A tryptophan lies on one helix of the DUF309 domain-containing protein from unclassified Anderseniella, next to a leucine, in a site that also holds acidic and basic side chains. This protein is the target of a 66-residue minibinder. All structures and binding outcomes described here are computed estimates, and none has been measured.

Target sequence: MPDISLPSRAHVPGSGSVPDLVPLERAKDLTPAVTQAAEWQENVPYLYGHDLLQAGYYWEAHEVWEAVWLATPANGPERLLLQALIQNANARLKSGMQRENAAARLYTRVEELRIDLVARLGGQIETYMGVEIGNSHMHYIA

Starting binder: QSYSASDFKSVAEIRDFLRQDMHDNAEKLAKRKGMSEEAAKKYIDQILDAMSDSEITDKLEWNFGD

The predicted pose of the binder on its target:
Amino acid sequence: MPDISLPSRAHVPGSGSVPDLVPLERAKDLTPAVTQAAEWQENVPYLYGHDLLQAGYYWEAHEVWEAVWLATPANGPERLLLQALIQNANARLKSGMQRENAAARLYTRVEELRIDLVARLGGQIETYMGVEIGNSHMHYIA
Amino acid sequence: QSYSASDFKSVAEIRDFLRQDMHDNAEKLAKRKGMSEEAAKKYIDQILDAMSDSEITDKLEWNFGD
Repeated sequence: MPDISLPSRAHVPGSGSVPDLVPLERAKDLTPAVTQAAEWQENVPYLYGHDLLQAGYYWEAHEVWEAVWLATPANGPERLLLQALIQNANARLKSGMQRENAAARLYTRVEELRIDLVARLGGQIETYMGVEIGNSHMHYIA
Repeated sequence: QSYSASDFKSVAEIRDFLRQDMHDNAEKLAKRKGMSEEAAKKYIDQILDAMSDSEITDKLEWNFGD
């Protein structure tokens, strides 16, 4: 897999700084034509989004994952997962901006999406595309 | 530049707003997908038209939410 470095700094909307788009565009250029769960381990922007999230680059994770989300099948469980991941990144961003009421609302939305995803997958699955979906934290295992 | 769902009369208005935004930025998508801008706009329309109301409101939130 291509090695894509983290951006020079994490972007916070409204901070007056310009986001570092170069590594994001490089990752997004590698988005598969269709986002398929079976191939998640080879999906560069999907994996990079998890690296970004874990490093505290919440705005960037949402940006990269939107490209992945755009390529998901309509009505597929991949779309629900990406929707939940994007909203989770957005919630973490709002919390870092000290917008705790907005963050709380978004975490509630993430939980709704997680429950829908588990139901879509038959109700017994504990992980999906490397994410623990059996609990509200949605931790990325790898 | 921030918007919430309450700034619109309906989800249909939100969908139209998102359509215009994505059309205005279709050149980058077209280049990334290896297609013409006209084909990219058609692709955008197909995606948005297939999205549920909850997907539309979530997309507004993550692209334009305050």

In the starting model that tryptophan, target W69, meets binder M51, K59 and W62. The binder's first helix faces target E25 and D29, its second rests on target L70, and its third reaches target Q83, Q87 and R109.

## Mutant 1: I47F

I47F alters a residue in the binder's second helix that rests against target L70. Here the edit raises predicted binding. The phenyl ring keeps L70 and also reaches target W69 and R79, while binder M22 and Y43 gain contact with L70. The larger, flat side chain probably covers surface that isoleucine leaves open. This mutant becomes the running best.

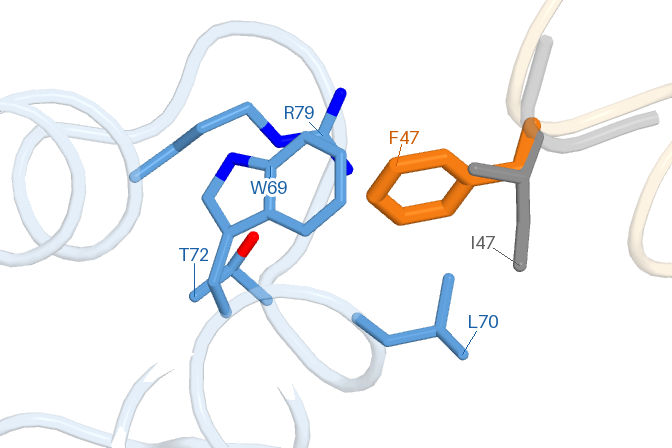
I47F, with the old side chain gray, the new one orange, and target W69, L70 and R79 blue. Throughout, dashed lines are the polar contacts of just the one model drawn; the text follows the consensus of the predictions, so the two can differ.

## Mutant 2: K33R/K59V/E61D

Binder K33 grazes target A33 and A71. In the third helix, binder K59 pairs with target E66 and lies on W69, while binder E61 meets target R105 and L106. Relative to the running best, predicted binding is about unchanged. V59 keeps W69 without the salt bridge, and D61 keeps R105, suggesting that the lysine's charge is dispensable in this combination. The edits are not kept.

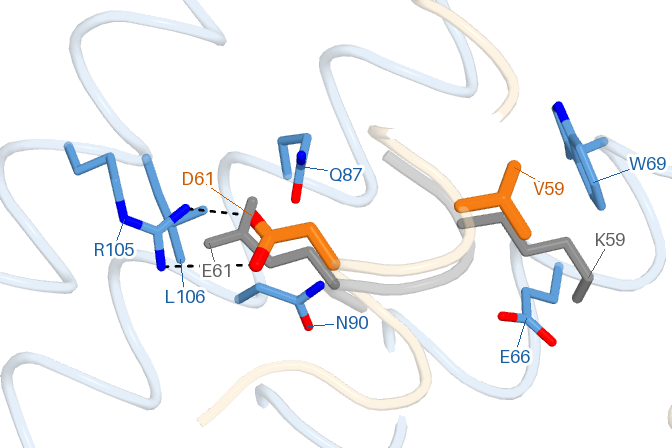
E61D and K59V with target E66, W69, R105 and L106.

## Mutant 3: R32H/E61V/D66E

Binder R32, in the first helix, lies against the like-charged target K28; binder E61 and the terminal D66 pair with target R105 and R99. The mutant should bind about as avidly as the running best, which stays. Both salt bridges disappear, but H32 hydrogen-bonds to target E25 and D29, and binder E55 pairs with target R79, perhaps in compensation.

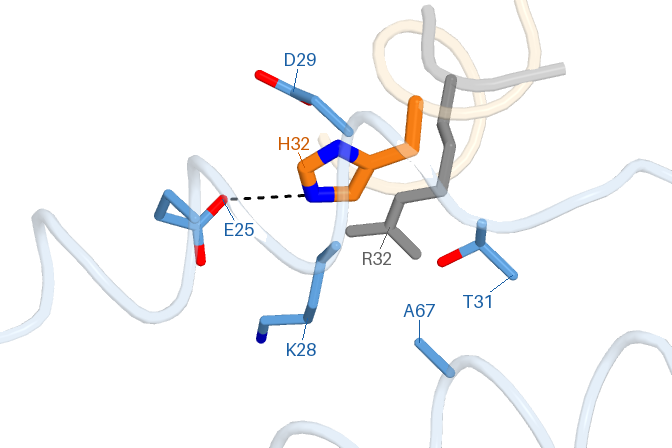
R32H with target E25, K28 and D29.

## Mutant 4: D58Q/K59S/D66Q

Binder D58, in the third helix, hydrogen-bonds to target Q83 and Q87 and pairs with R109; binder K59 and D66 pair with target E66 and R99. The variant is predicted to be much less able to bind and is dropped. All three salt bridges vanish, Q58 loses the Q83 bond, and S59 scarcely reaches target W69. Other edits at 59 and 66 are tolerated, which casts suspicion on D58Q, although the losses may be cumulative.

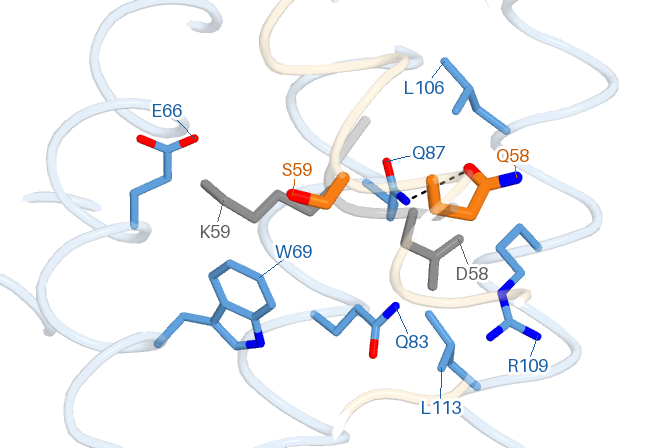
D58Q and K59S with target E66, W69, Q83, Q87 and R109.

## Mutant 5: F47I/A50G/K59L

Binder F47 spans target W69, L70 and R79, binder A50 grazes target A74, and binder K59 meets target E66 and W69. Next to the running best, this variant is modelled to bind far worse. I47 only brushes L70, binder L29 and Y43 lose that leucine, and L59 keeps W69 alone. Removal of the ring is a likely contributor, given the first mutant.

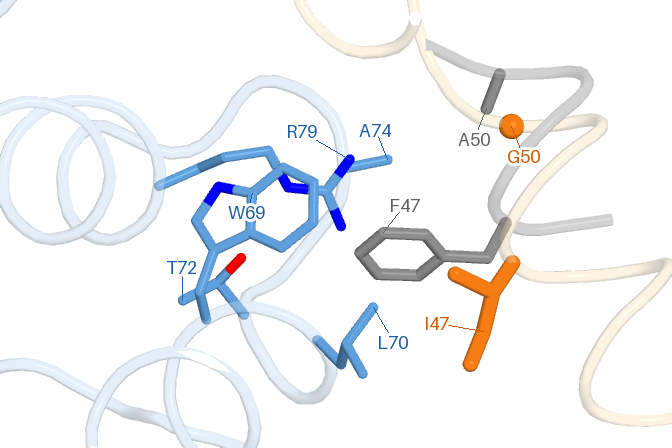
F47I and A50G with target W69, L70, A74 and R79.

## Mutant 6: R32E

R32E reverses the charge of the binder residue lying against target K28. Here the edit sharply lowers predicted binding. The binder shifts, E32 settles on target L21, and binder K28 loses its salt bridge to target E25. Since histidine is tolerated here in the third mutant, repulsion from target E25 and D29 is a likelier cause than the absence of arginine.

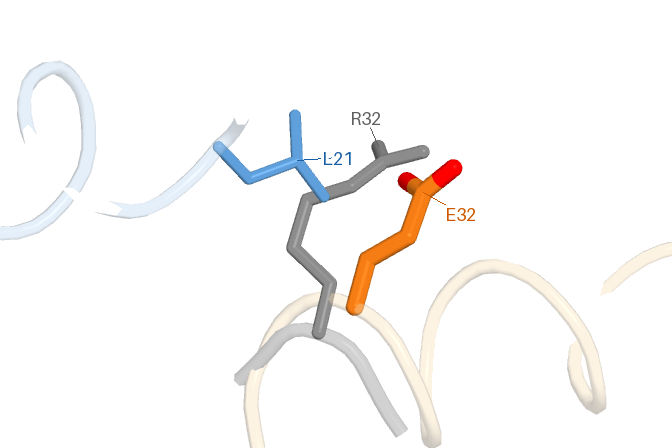
R32E with target L21, the old binder laid onto the new pose.

## Mutant 7: K33R/E61D/N63R

Binder K33 skims target A33 and A71, binder E61 meets target R105 and L106, and binder N63 hydrogen-bonds to target E66. Relative to the running best, predicted binding improves, and all three edits are carried forward. D61 retains R105, both new arginines touch only lightly, and binder R32 regains a salt bridge to target E25. That bridge also appears in the second mutant, so the contacts do not explain the gain.

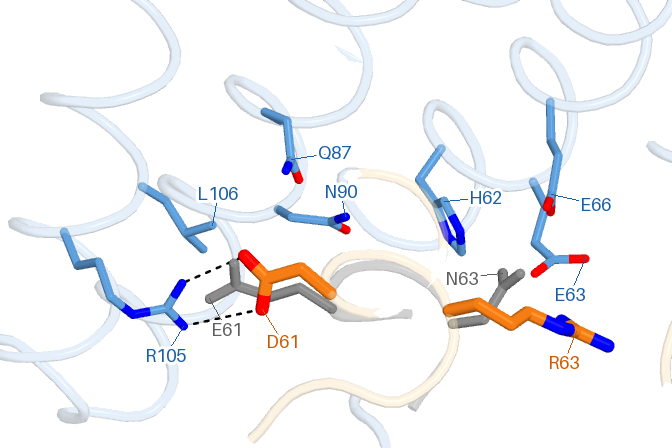
E61D and N63R with target E66, R105 and L106.

## Mutant 8: E37V/M51L/T57E

Binder M51, in the loop before the third helix, lies on target W69; binder E37 and T57 make no lasting contact. This mutant should bind more avidly than the running best, and it takes that place. L51 touches target R79 as well as W69, while V37 and E57 stay off the interface. Branched leucine may fit more snugly, although its effect is not isolated.

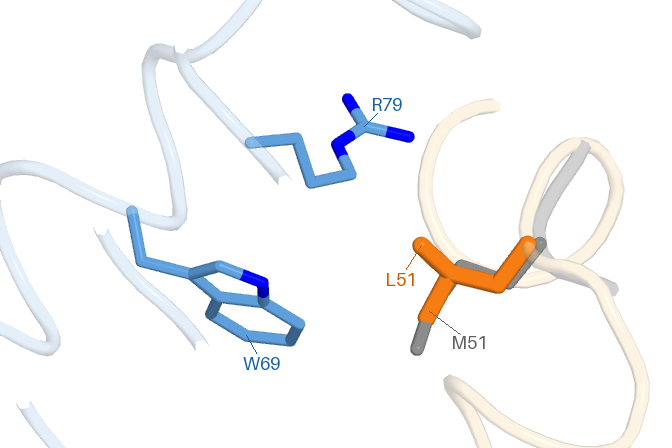
M51L with target W69 and R79.

## Mutant 9: Y43L/F47H/W62Y

Binder Y43 hydrogen-bonds to the backbone of target L70, which binder F47 also covers. Binder W62 sits among target H62, W69, Q83, I86 and Q87 and hydrogen-bonds to E66. The variant is expected to be far less able to bind. L43 loses its hydrogen bond, and Y62 reaches target N90 but gives up W69 and E66. H47 adds hydrogen bonds, which apparently cannot offset the lost nonpolar surface.

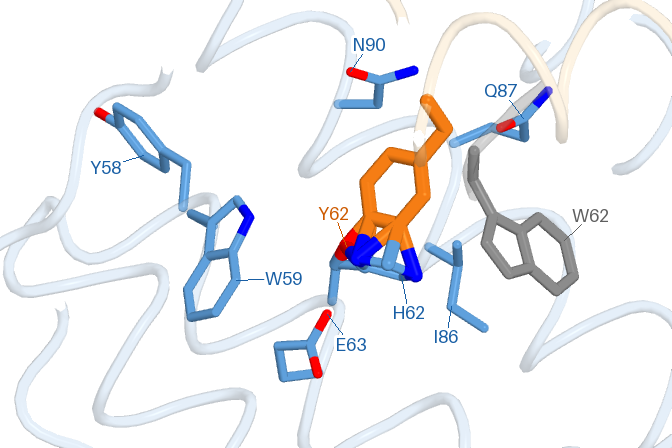
W62Y with target H62, I86 and N90.

## Mutant 10: G65W

Binder G65, in the terminal loop, just reaches target K94. Next to the running best, G65W is computed to bind worse. The indole lies against target P13 and K94, so the added contacts do not account for the decline. The tail may need the backbone freedom of glycine.

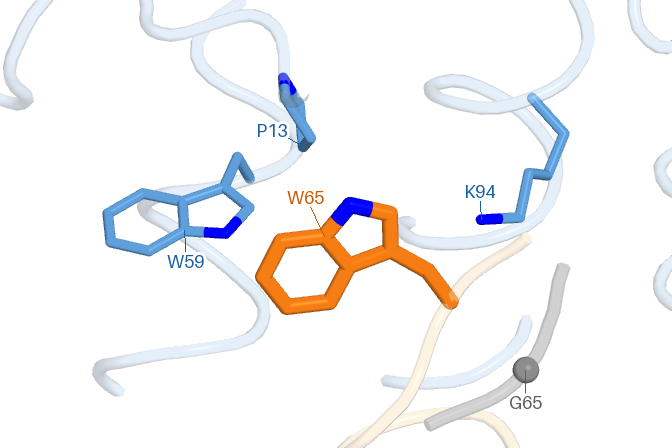
G65W with target P13, W59 and K94.

## Mutant 11: F47I/L51M/S52T

Binder F47 and L51 both touch target W69 and R79, whereas binder S52 has no regular partner. Here the edits greatly lower predicted binding. I47 keeps only target L70, M51 keeps only W69, and T52 adds nothing. The two reversions probably thin the packing around W69 and R79.

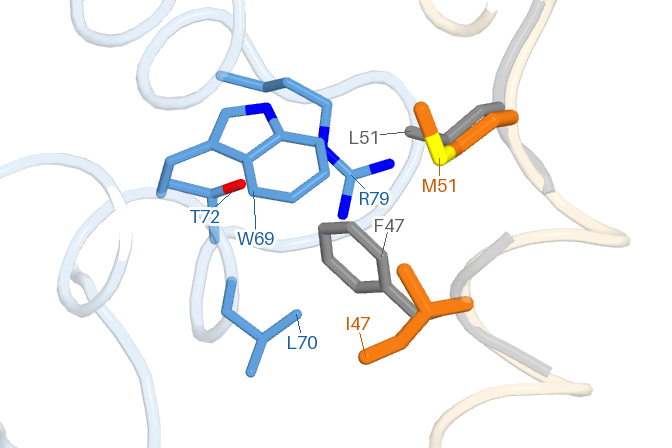
F47I and L51M with target W69, L70 and R79.

## Mutant 12: W62F

W62F replaces the third-helix indole that sits in the target pocket around I86 and hydrogen-bonds to target E66. Relative to the running best, predicted binding deteriorates severely. F62 touches most of the same residues but cannot donate that hydrogen bond. Aromatic character alone therefore seems insufficient: the pocket probably rewards the indole NH, the larger ring system, or both.

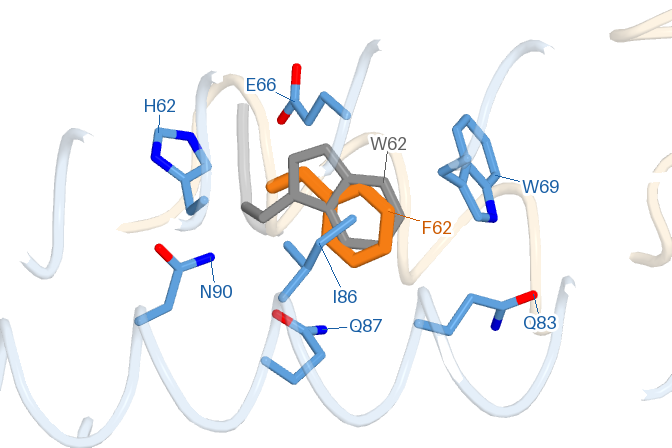
W62F with target H62, E66, W69 and I86.

## Mutant 13: R32Q/F47Y/D58E

Binder R32 pairs with target E25 and D29, binder F47 covers target W69, L70 and R79, and binder D58 links target Q83, Q87 and R109. The mutant should bind far less avidly than the running best. It cannot be placed reliably on the target, so new contacts cannot be described and no single edit can be blamed.

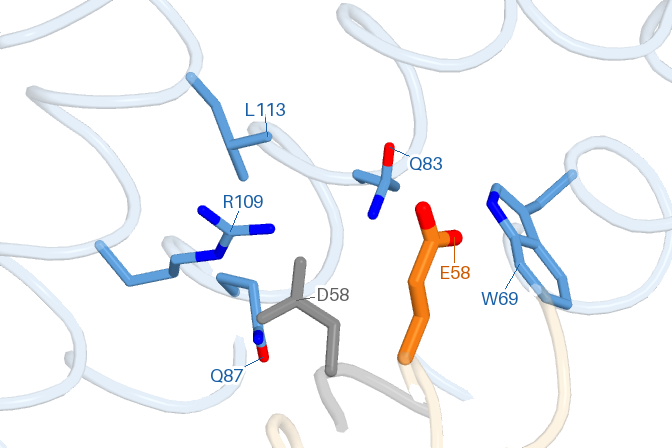
D58E with target Q83, Q87 and R109.

## Mutant 14: A5P/F47Y/D61E

Binder A5 lies outside the interface, binder F47 occupies the patch around target L70, and binder D61 pairs with target R105. The variant is predicted to be much less able to bind. It docks differently, with Y47 hydrogen-bonded to target E66 and E61 paired with target K94 and R99. F47Y is shared with the previous mutant, hinting that a hydroxyl fits poorly in the original position.

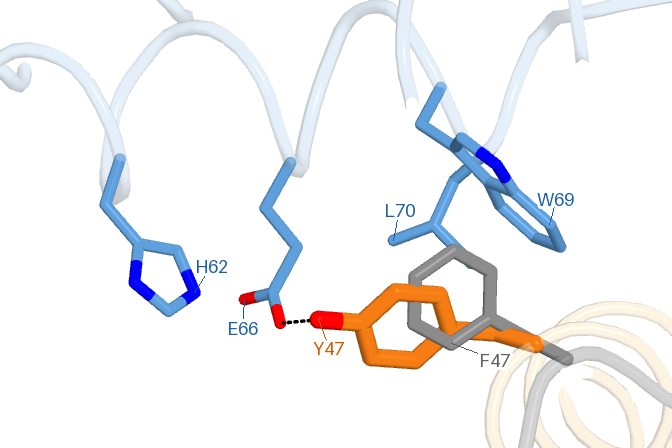
F47Y with target E66, W69 and L70, the old binder laid onto the new pose.

## Mutant 15: M22L/R33Y/L51M

Binder M22 and R33, both in the first helix, brush target L70, and binder L51 rests on target W69 and R79. Next to the running best, this variant is modelled to bind far worse. Y33 gains packing on target T31, L70 and A71, but M51 loses R79, binder R32 loses target D29, and binder Y43 loses its packing on L70. The tyrosine may crowd its neighbours, and the loop reversion may add to the cost.

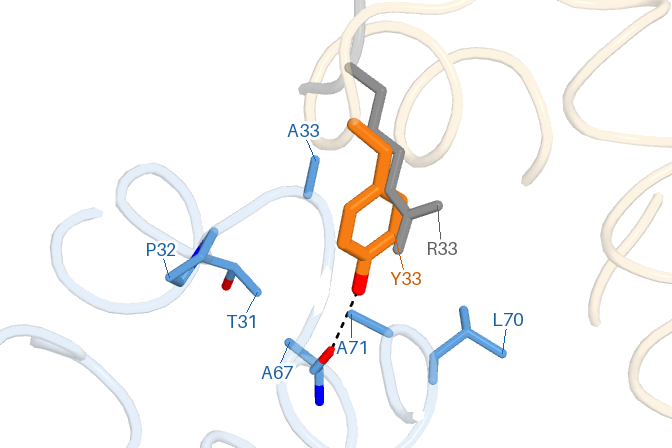
R33Y with target T31, A67, L70 and A71.

## Mutant 16: M22F/K28R/E55G

Binder M22 grazes target L70, binder K28 pairs with target E25, and binder E55 lies on target Q83. Here the edits keep predicted binding roughly steady and are not retained. F22 sits against L70, R28 preserves the salt bridge, and G55 nearly loses Q83. The conserved charge and a trade in packing plausibly explain the balance.

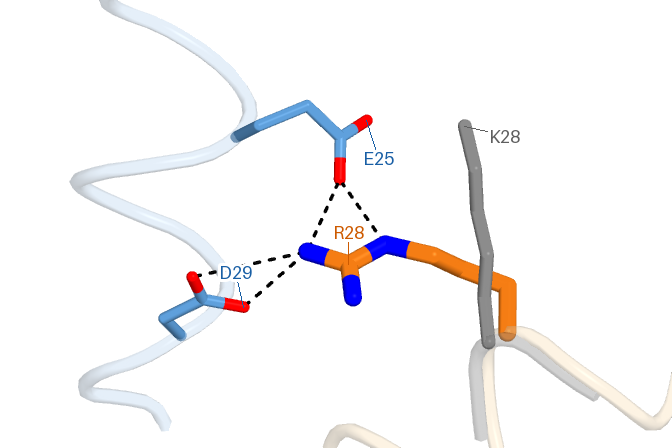
K28R with target E25 and D29.

## Mutant 17: L29A/F47R/L51Y

Binder L29, F47 and L51 together cover target W69, L70 and R79. Relative to the running best, predicted binding deteriorates steeply. In a shifted pose, A29 makes no lasting contact, R47 and Y51 turn to target E66, and the first helix loses its salt bridges to target E25. A charged side chain probably suits this largely nonpolar patch poorly, though all three edits may contribute.

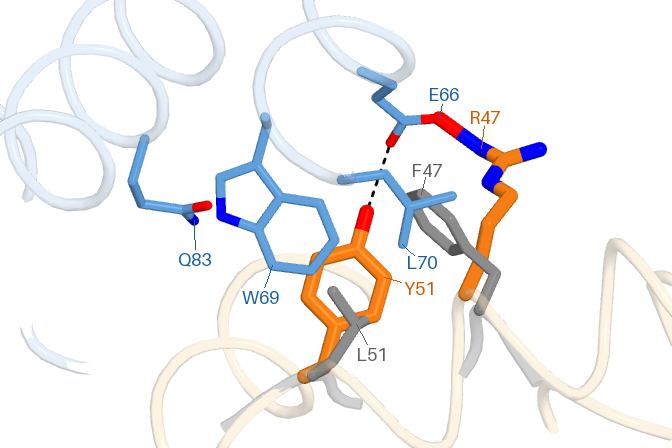
F47R and L51Y with target E66, W69 and L70, the old binder laid onto the new pose.

## Mutant 18: W62T

W62T puts a small polar side chain where the binder's indole meets target H62, E66, W69, Q83, I86 and Q87. The mutant should bind much less avidly than the running best. T62 touches I86 and hydrogen-bonds to Q83 and Q87, while binder D58 loses its bonds to both glutamines. Threonine likely underfills the pocket and, like phenylalanine, makes no hydrogen bond to E66.

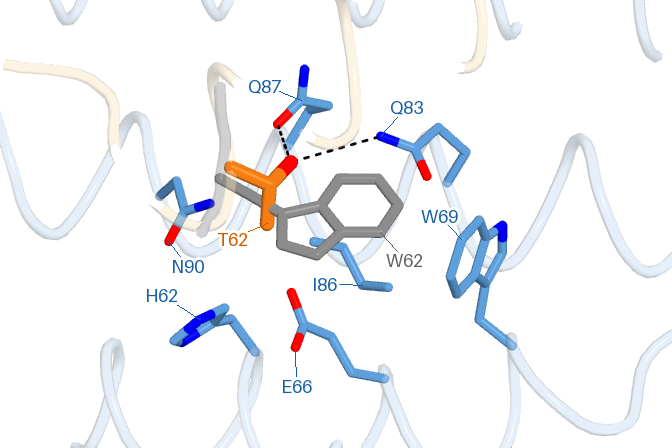
W62T with target E66, Q83, I86 and Q87.

## Mutant 19: A50G/D61E/R63N

Binder A50 skims target A74, binder D61 pairs with target R105, and binder R63 now has no stable partner. The variant is expected to be about as able to bind, and the running best stands. G50 brushes target R79, E61 exchanges R105 for packing on target L106, and N63 recovers its hydrogen bond to target E66. These positions seem to accept either set of residues.

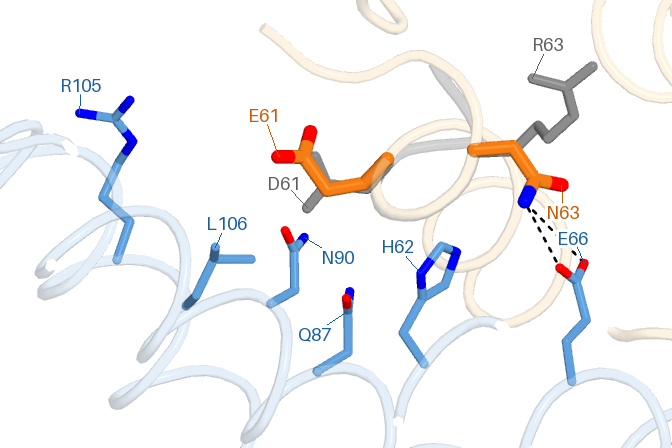
D61E and R63N with target E66, R105 and L106.

## The resulting binder

The overall best is the eighth mutant, carrying K33R/E37V/I47F/M51L/T57E/E61D/N63R. It is predicted to bind far better than the starting design, through a confidently modelled interface.

Final binder: QSYSASDFKSVAEIRDFLRQDMHDNAEKLAKRRGMSVEAAKKYIDQFLDALSDSEIEDKLDWRFGD

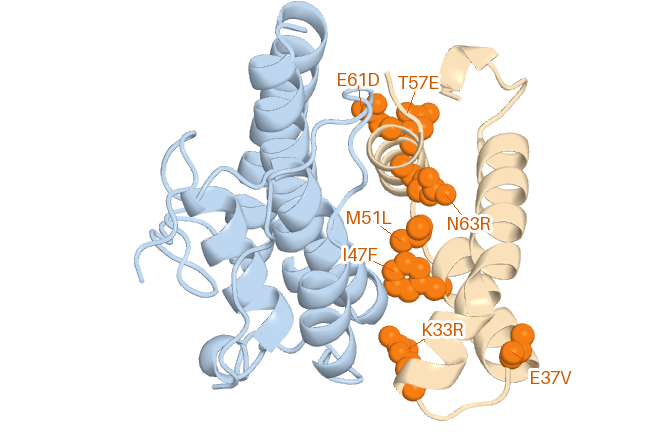
The final complex, with the target pale blue, the binder pale orange, and side chains that differ from the start as orange spheres.

## What the target favors

The predictions favor two aromatic anchors on the binder: tryptophan at 62, filling the pocket at target I86 and hydrogen-bonding to E66, and phenylalanine at 47, spanning target W69, L70 and R79. Binder L29, Y43 and L51 complete this packing, although none is tested alone. Around it, the favored design matches charges, with basic residues at binder 28 and 32 facing target E25 and D29, and aspartate at binder 58 facing target Q83, Q87 and R109. Binder positions 55, 61 and 63 appear more permissive.

The predictions argue against a smaller side chain at binder 62, an acid at 32 and tryptophan at 65. They also disfavor isoleucine at 47 and, on evidence from combined edits only, polar or charged residues there. Extra contacts at the rim appear to matter less than keeping both aromatic anchors seated.